An antibody Fv against a bacterial WYL domain protein

An isoleucine stands in a loop of a bacterial WYL domain containing protein, between a proline and a glycine and just ahead of a helix. It offers a binder both a branched hydrophobic side chain and a backbone able to form hydrogen bonds. Here the binder is an antibody Fv. Every structure and every effect on binding described below is computed, not measured.

The target sequence: MIPKTREEAIQRLSANLCEVVFRKKTTGDVRQMECTLDPQHMPIGTFQSLGNLDRYELQSDIVPVWDTGKSAWRSFDIKTVLNFDVISE

The starting design: VH: EVQLVESGPSLVKPSQTLSLTCSVTGDSVTRGLWNWIRKFPGNKLEFMGYIRDDGRTFYKPSLKSRISITRDTSKNQYFLQLNSVTAEDTATYYCARYNLTLEQPVSYIAYWGQGTSVTVSS VL: DIQMTQTTSSLSASLGDGITISCRASQDIKNYLNWYQQKPDGTVKLLIYYTSNLGSGVPSRFSGSGSGTDYSLTISNLEQEDIATYFCQQTYTNTGTFGGGTKLEIK

Predicted complex (target, then binder):
Amino acid sequence: MIPKTREEAIQRLSANLCEVVFRKKTTGDVRQMECTLDPQHMPIGTFQSLGNLDRYELQSDIVPVWDTGKSAWRSFDIKTVLNFDVISE
Amino acid sequence: EVQLVESGPSLVKPSQTLSLTCSVTGDSVTRGLWNWIRKFPGNKLEFMGYIRDDGRTFYKPSLKSRISITRDTSKNQYFLQLNSVTAEDTATYYCARYNLTLEQPVSYIAYWGQGTSVTVSS
Amino acid sequence: DIQMTQTTSSLSASLGDGITISCRASQDIKNYLNWYQQKPDGTVKLLIYYTSNLGSGVPSRFSGSGSGTDYSLTISNLEQEDIATYFCQQTYTNTGTFGGGTKLEIK
């Protein structure tokens, strides 16, 4: 079930490891990403660095996430999501 | 400079609760990620759990049912409680603090206490 | 959880030699690998973080390398102060698993 709002997406990501499929606005490419906002699914201490990404919270549609496959902070626009699955709690 | 000092009993009876204190100087216990780690006889190290700057905790799953980590910000201390101990809990206990880099990011234990030896025996 | 294996539990070497200590992870840990030194008196300090970055104040004769599941600590020009036990740690997961340690003796 695709979250309808940024807040719903953040709530689900904060409790789970997810797979998100979305379209990049800049290139139009479809990207598949394993990602999370749950500290349990991150390298030790990584969640504490989220504060360095606070500027993403200025955008009502932008969701910041930890990309577990790339080991990097990423973001996606909730309105471009094509699929959104929970992989692991 | 940050310094960590463990204190508590050196002997605890089986089935009792082990209680340890880490006293922190040189920084606030409200900043960073504060850990308990133990070293068993035979030199194996085990991560036990941590308390975050926001007060939330994470515990190693195998210990979750009997571990508690808390803090007292007014005394700049954090604590370990380990319930229902057995001889298997005999170890040297360390408090420790992770640093986090701003790039990437990555973490490592920058500050270790000296360790305190705890024996669980009748 | 991720298991970290240091197959060599002890090493003996001479002053001025170079040695390499190996650490293997049970799965890819994406270079989230640290090395620590525990002196005989029990004190512990950081040597290497994130595979290859020297910790503050660590002599350049220490170096780290590796990727995926296989990582190494190299110590060149061994000195008497290098008598210690060396531990690897993965930080790719929240459990921060340690290797079993490698004790270095200088003969």

Residues are numbered sequentially along each chain, not by an antibody scheme. Binder residues are marked VH or VL. At the start, the isoleucine, target I44, lies against VH Y98, VH S107 and VL T91, and the latter two also hydrogen-bond to its backbone.

The first design changes K to F at position 30 of VL, in CDR-L1, and is predicted to bind worse. The lysine only grazes target T68, G69 and S71, and the variant cannot be placed reliably. This polar edge may suit a flexible, charged side chain better than a hydrophobic ring. The starting design stays.

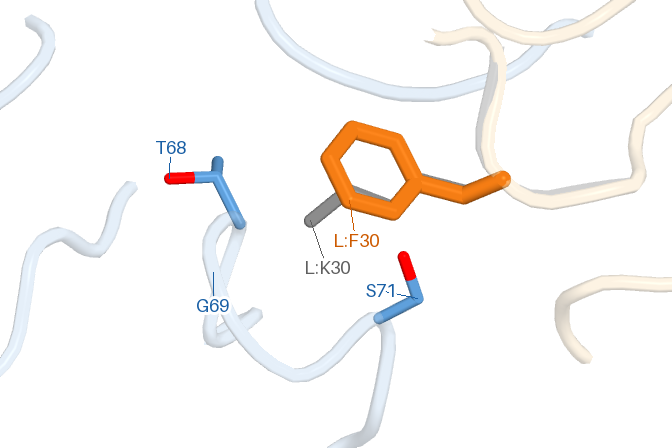
VL K to F at position 30, laid onto the earlier pose near target T68, G69 and S71, with the old side chain gray, the new one orange and target residues blue. The close-ups each come from a single predicted structure, whose polar contacts are dashed; the text follows the consensus of the predictions, so the two can differ.

Combining Q to V at position 104 of VH with Y to M at position 92 of VL underperforms in silico. Both original residues are peripheral: the CDR-H3 glutamine brushes target W66 and S71, and the CDR-L3 tyrosine skims target M42, P43 and T68. No dependable pose emerges, and such light contacts do not explain the loss. Neither mutation is kept.

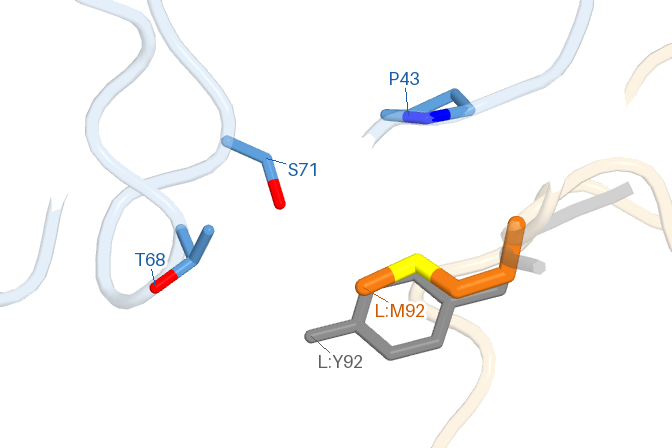
VL Y to M at position 92, with target P43, T68 and S71.

With D to F at position 53 of VH and Y to K at position 32 of VL, the modelled interaction gets weaker. The CDR-H2 aspartate hydrogen-bonds to target Q48, which a phenylalanine side chain cannot do, while the CDR-L1 tyrosine rests on target P43 and S71. The new arrangement is uncertain and either mutation could be responsible. Both are dropped.

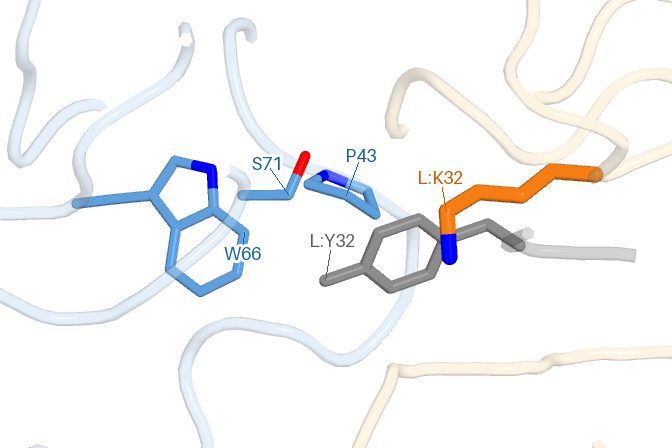
VL Y to K at position 32, with target P43, W66 and S71.

Changing R to A at position 52 of VH, in CDR-H2, is computed to be favorable. The arginine lies against target F47, whereas the alanine meets target Q48. VH R56 takes over the contact with target F47, and VH D53 loses its hydrogen bond to target Q48. Removing a long side chain plausibly lets this loop settle differently against the helix. This becomes the best design so far.

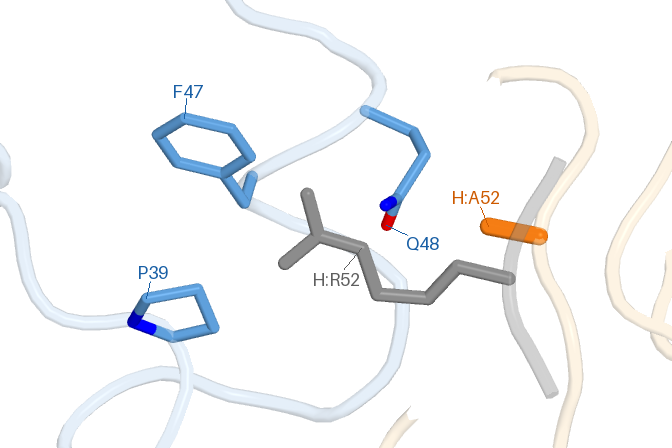
VH R to A at position 52, among target P39, F47 and Q48.

On that background, Y to Q at position 32 of VL is predicted to bind much worse. The tyrosine sits against target P43, and the glutamine variant has no trustworthy pose. Aromatic rings often stack well on proline, and an amide is probably a poor substitute for that broad face. The tyrosine stays.

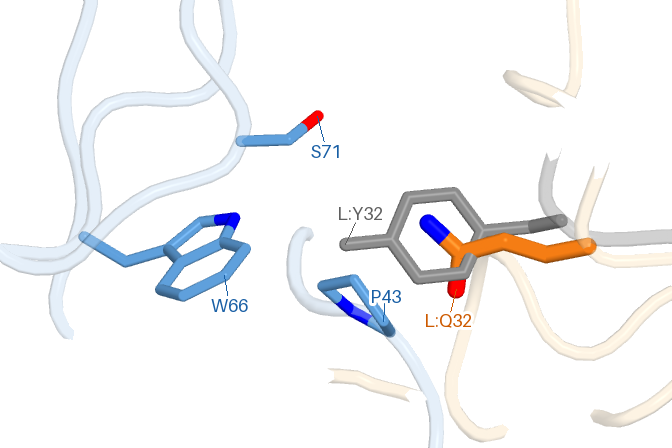
VL Y to Q at position 32, beside target P43, W66 and S71.

The next design changes N to Q at position 94 of VL, and the modelled interaction gets much stronger. This CDR-L3 asparagine touches target P39, Q40 and I44 and shares a backbone-to-backbone hydrogen bond with target M42. Glutamine stays against target I44 and hydrogen-bonds to the backbone of target P39, M42 and P43. Its extra methylene seems to bring the amide within reach of the loop's main chain. The mutation joins VH A52 in the best design so far.

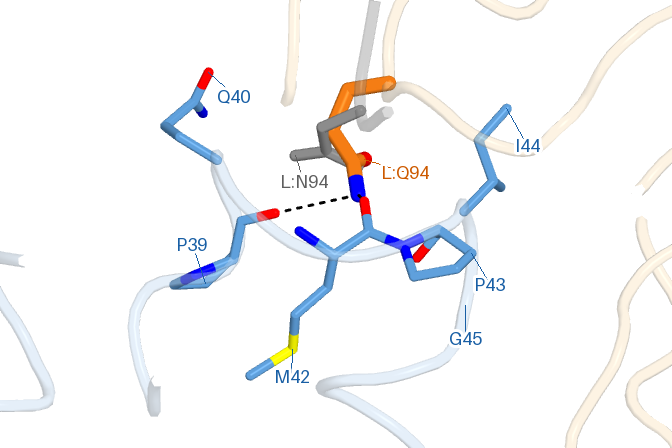
VL N to Q at position 94, with target P39, Q40, M42, P43, I44 and G45.

Two VH mutations, R to V at position 56 and S to Y at position 107, are together expected to hurt greatly. Valine lacks the reach of the arginine that covers target F47. In CDR-H3, tyrosine may be too large for the place where serine touches target I44 and bonds to its backbone. With no reliable pose these remain conjectures, and the pair is discarded.

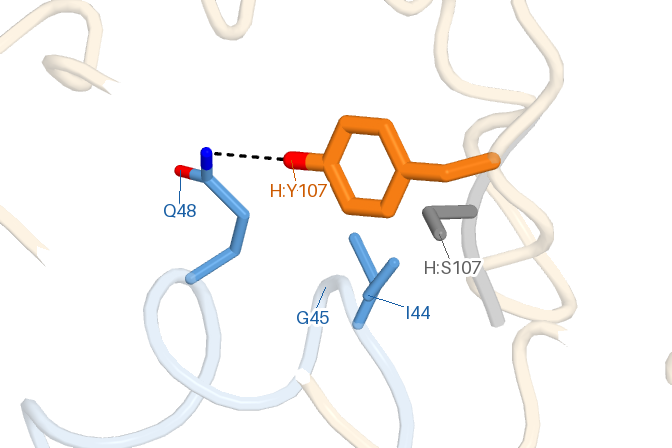
VH S to Y at position 107, with target I44, G45 and Q48.

A design with Y to I at position 98 of VH and Y to F at position 92 of VL outperforms the best so far in silico. The CDR-H3 isoleucine meets target I44 as the tyrosine does, and VL F92 remains at the fringe of target M42 and P43. Elsewhere, VH Y50 and the framework residue VH F47 close in on target I44, and VH R56 reaches target P39, while VH P105 leaves target W66. Fuller enclosure of target I44 may explain the gain, though neither mutation can be credited alone. Both are carried forward.

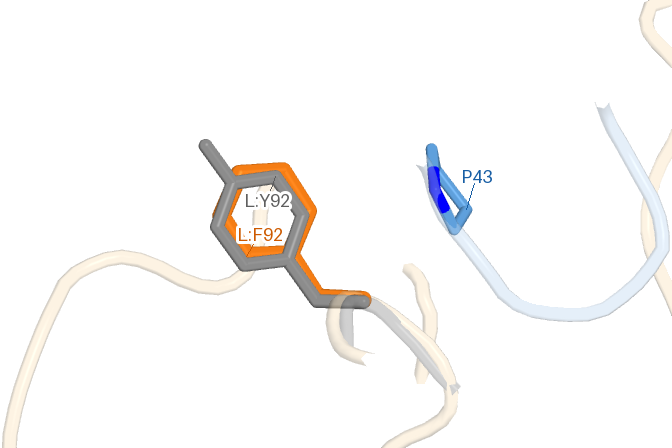
VL Y to F at position 92, beside target P43.

Pairing L to E at position 33 of VH with F to L at position 92 of VL is computed to be strongly unfavorable. The CDR-H1 leucine leans on target Q48, while the phenylalanine has only glancing contact with target M42 and P43. The variant's placement is unresolved. Partly burying a charge near the helix could be costly, but the lost ring may also matter. Neither mutation is retained.

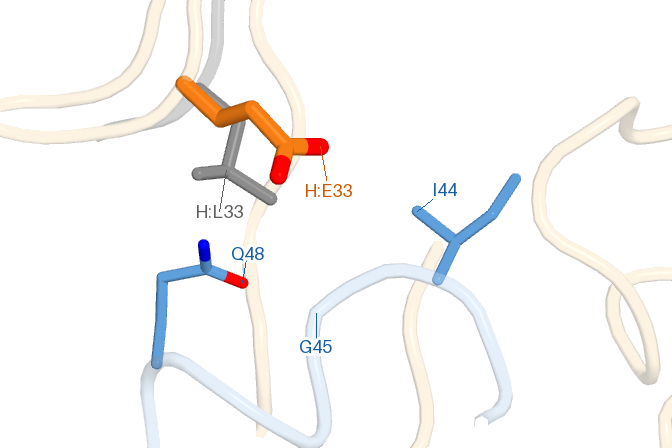
VH L to E at position 33, laid onto the earlier pose near target I44, G45 and Q48.

When S to G at position 107 of VH accompanies Y to P at position 32 of VL, the modelled interaction gets far weaker. Glycine has no hydroxyl to offer the backbone of target I44. Proline removes the aromatic face from target P43 and may distort CDR-L1. No convincing pose is found, and the design is set aside.

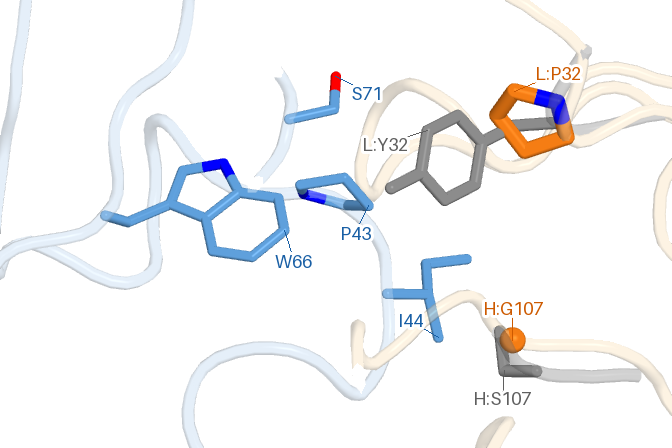
VL Y to P at position 32 and VH S to G at position 107, laid onto the earlier pose near target P43, I44, W66 and S71.

Alone, Y to A at position 32 of VL underperforms by a wide margin in silico. A methyl group replaces the ring lying on target P43, and the complex can no longer be modelled with confidence. Taken with the glutamine result, this suggests that the ring itself contributes. The best design so far is unchanged.

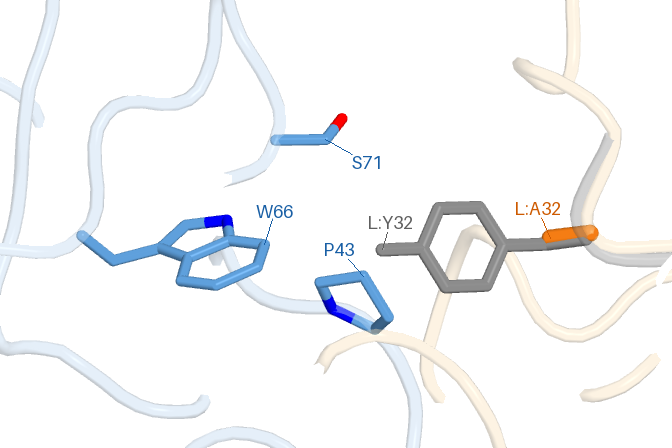
VL Y to A at position 32, laid onto the earlier pose near target P43, W66 and S71.

In VH, F to H at position 58 and L to V at position 100 give a design predicted to bind better. The CDR-H2 histidine preserves the phenylalanine's contact with target P39 and adds a hydrogen bond to target Q40. The CDR-H3 valine keeps the leucine's contact with target G45 but gives up target S49, and VH P105 regains target W66. A ring with polar nitrogens suits neighboring proline and glutamine residues, although the shorter valine may contribute too. Both mutations enter the best design so far.

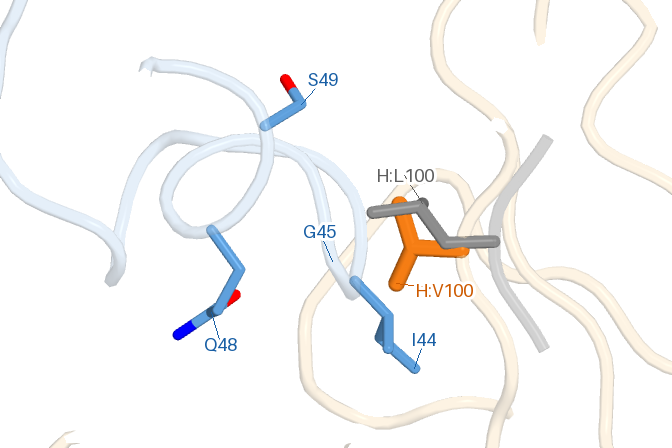
VH L to V at position 100, with target I44, G45, Q48 and S49.

Making D to E at position 54 of VH and T to S at position 91 of VL leaves predicted binding about the same. The CDR-H2 aspartate scarcely reaches target F47, whereas the longer glutamate hydrogen-bonds to target Q48. In CDR-L3, serine preserves the backbone-to-backbone bond with target I44 but loses the threonine's packing against it. The gain and loss may cancel, and the pair is not adopted.

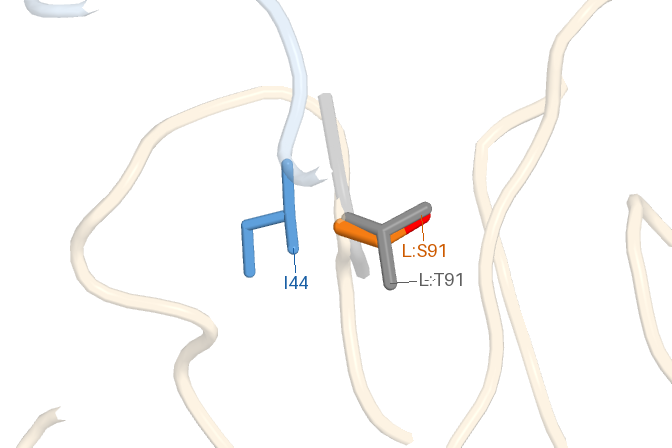
VL T to S at position 91, beside target I44.

The combination of L to V at position 33 of VH and Y to R at position 32 of VL is expected to hurt severely. Valine retains only a trace of the leucine's contact with target Q48. Arginine still lies on target P43 and also reaches target W66, so occupying the tyrosine's place does not rescue this design. The cost could come from looser packing at the helix, from trading a ring for a charge, or from both. The design is dropped.

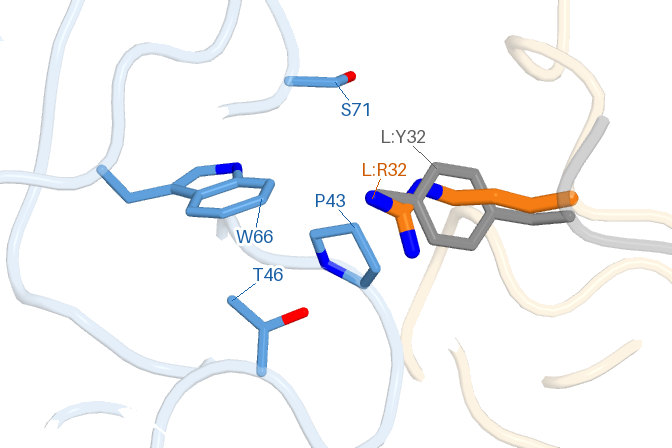
VL Y to R at position 32, with target P43, T46, W66 and S71.

A design carrying S to N at position 107 of VH and Y to P at position 32 of VL is predicted to bind far worse. Asparagine can form hydrogen bonds but may not fit where serine meets target I44, and proline again takes the aromatic ring away from target P43. The pose is uncertain and the effects cannot be separated. Neither mutation is kept.

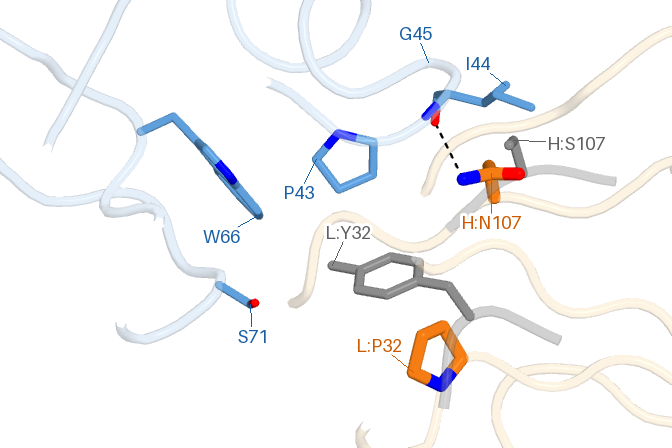
VH S to N at position 107 and VL Y to P at position 32, with target P43, I44, G45, W66 and S71.

Introducing P to L at position 105 of VH with Y to R at position 32 of VL is computed to be highly unfavorable. The proline nestles against target T46, S49 and W66 and probably helps shape CDR-H3, while the tyrosine covers target P43. The variant has no credible pose to show which loss matters more, and both original residues stay.

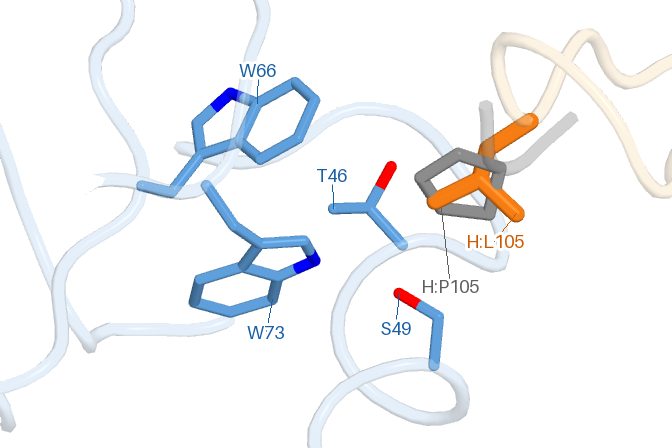
VH P to L at position 105, among target T46, S49, W66 and W73.

With L to I at position 33 of VH, the modelled interaction is essentially unchanged in strength. Isoleucine meets target Q48 as leucine does, suggesting that either isomer fits. VH Y50 loses its packing with target I44, and VH H58 with target P39, at no evident cost. The leucine is retained.

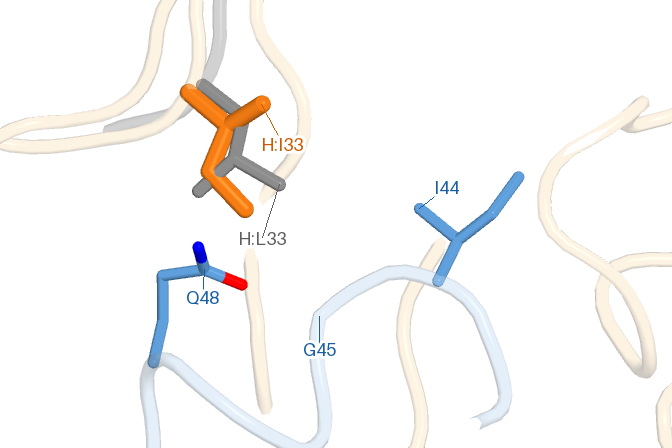
VH L to I at position 33, with target I44, G45 and Q48.

The best design overall carries VH A52, H58, I98 and V100 together with VL F92 and Q94. It is predicted to bind far better than the starting design, and its interface is modelled with confidence.

Its sequence: VH: EVQLVESGPSLVKPSQTLSLTCSVTGDSVTRGLWNWIRKFPGNKLEFMGYIADDGRTHYKPSLKSRISITRDTSKNQYFLQLNSVTAEDTATYYCARINVTLEQPVSYIAYWGQGTSVTVSS VL: DIQMTQTTSSLSASLGDGITISCRASQDIKNYLNWYQQKPDGTVKLLIYYTSNLGSGVPSRFSGSGSGTDYSLTISNLEQEDIATYFCQQTFTQTGTFGGGTKLEIK

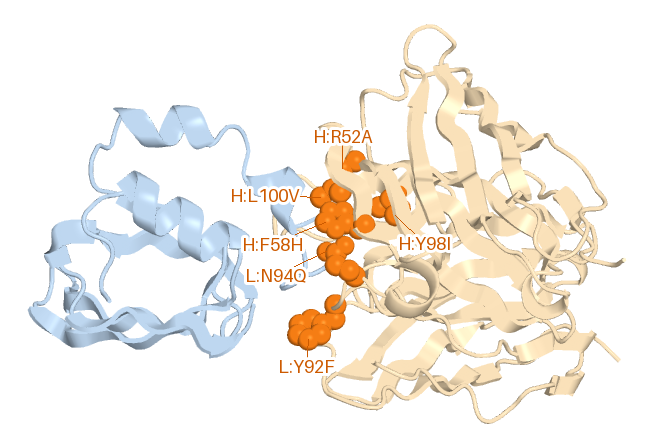
The whole final complex, with the target pale blue, the binder pale orange and the side chains that differ from the start as orange spheres.

The predictions favor a binder that surrounds the side chain of target I44 while hydrogen-bonding to the backbone of its loop. VH F47, Y50 and I98 supply hydrophobic surface, and the small VH S107 and VL T91 bond to the isoleucine's main chain. At VL position 94, glutamine is strongly favored over the shorter asparagine, apparently for its reach to the backbone of target P39, M42 and P43. Against target P43, the preferred residue is tyrosine at VL position 32.

Around this center, the models favor alanine over arginine at VH position 52 and accept leucine or isoleucine at VH position 33, both facing target Q48. VH R56 covers target F47, VH P105 fits between the helix and target W66, and VL K30 bonds to the backbone of target G69. Histidine at VH position 58 and valine at VH position 100 are favored as a pair, as are VH I98 and VL F92.

The clearest thing to avoid is replacing VL Y32, since every design that does so is predicted to bind worse. Phenylalanine at VL position 30 is also disfavored. Replacing VH R56, P105 or S107, or putting a charged or shorter side chain at VH position 33, calls for caution, though that evidence comes only from paired mutations.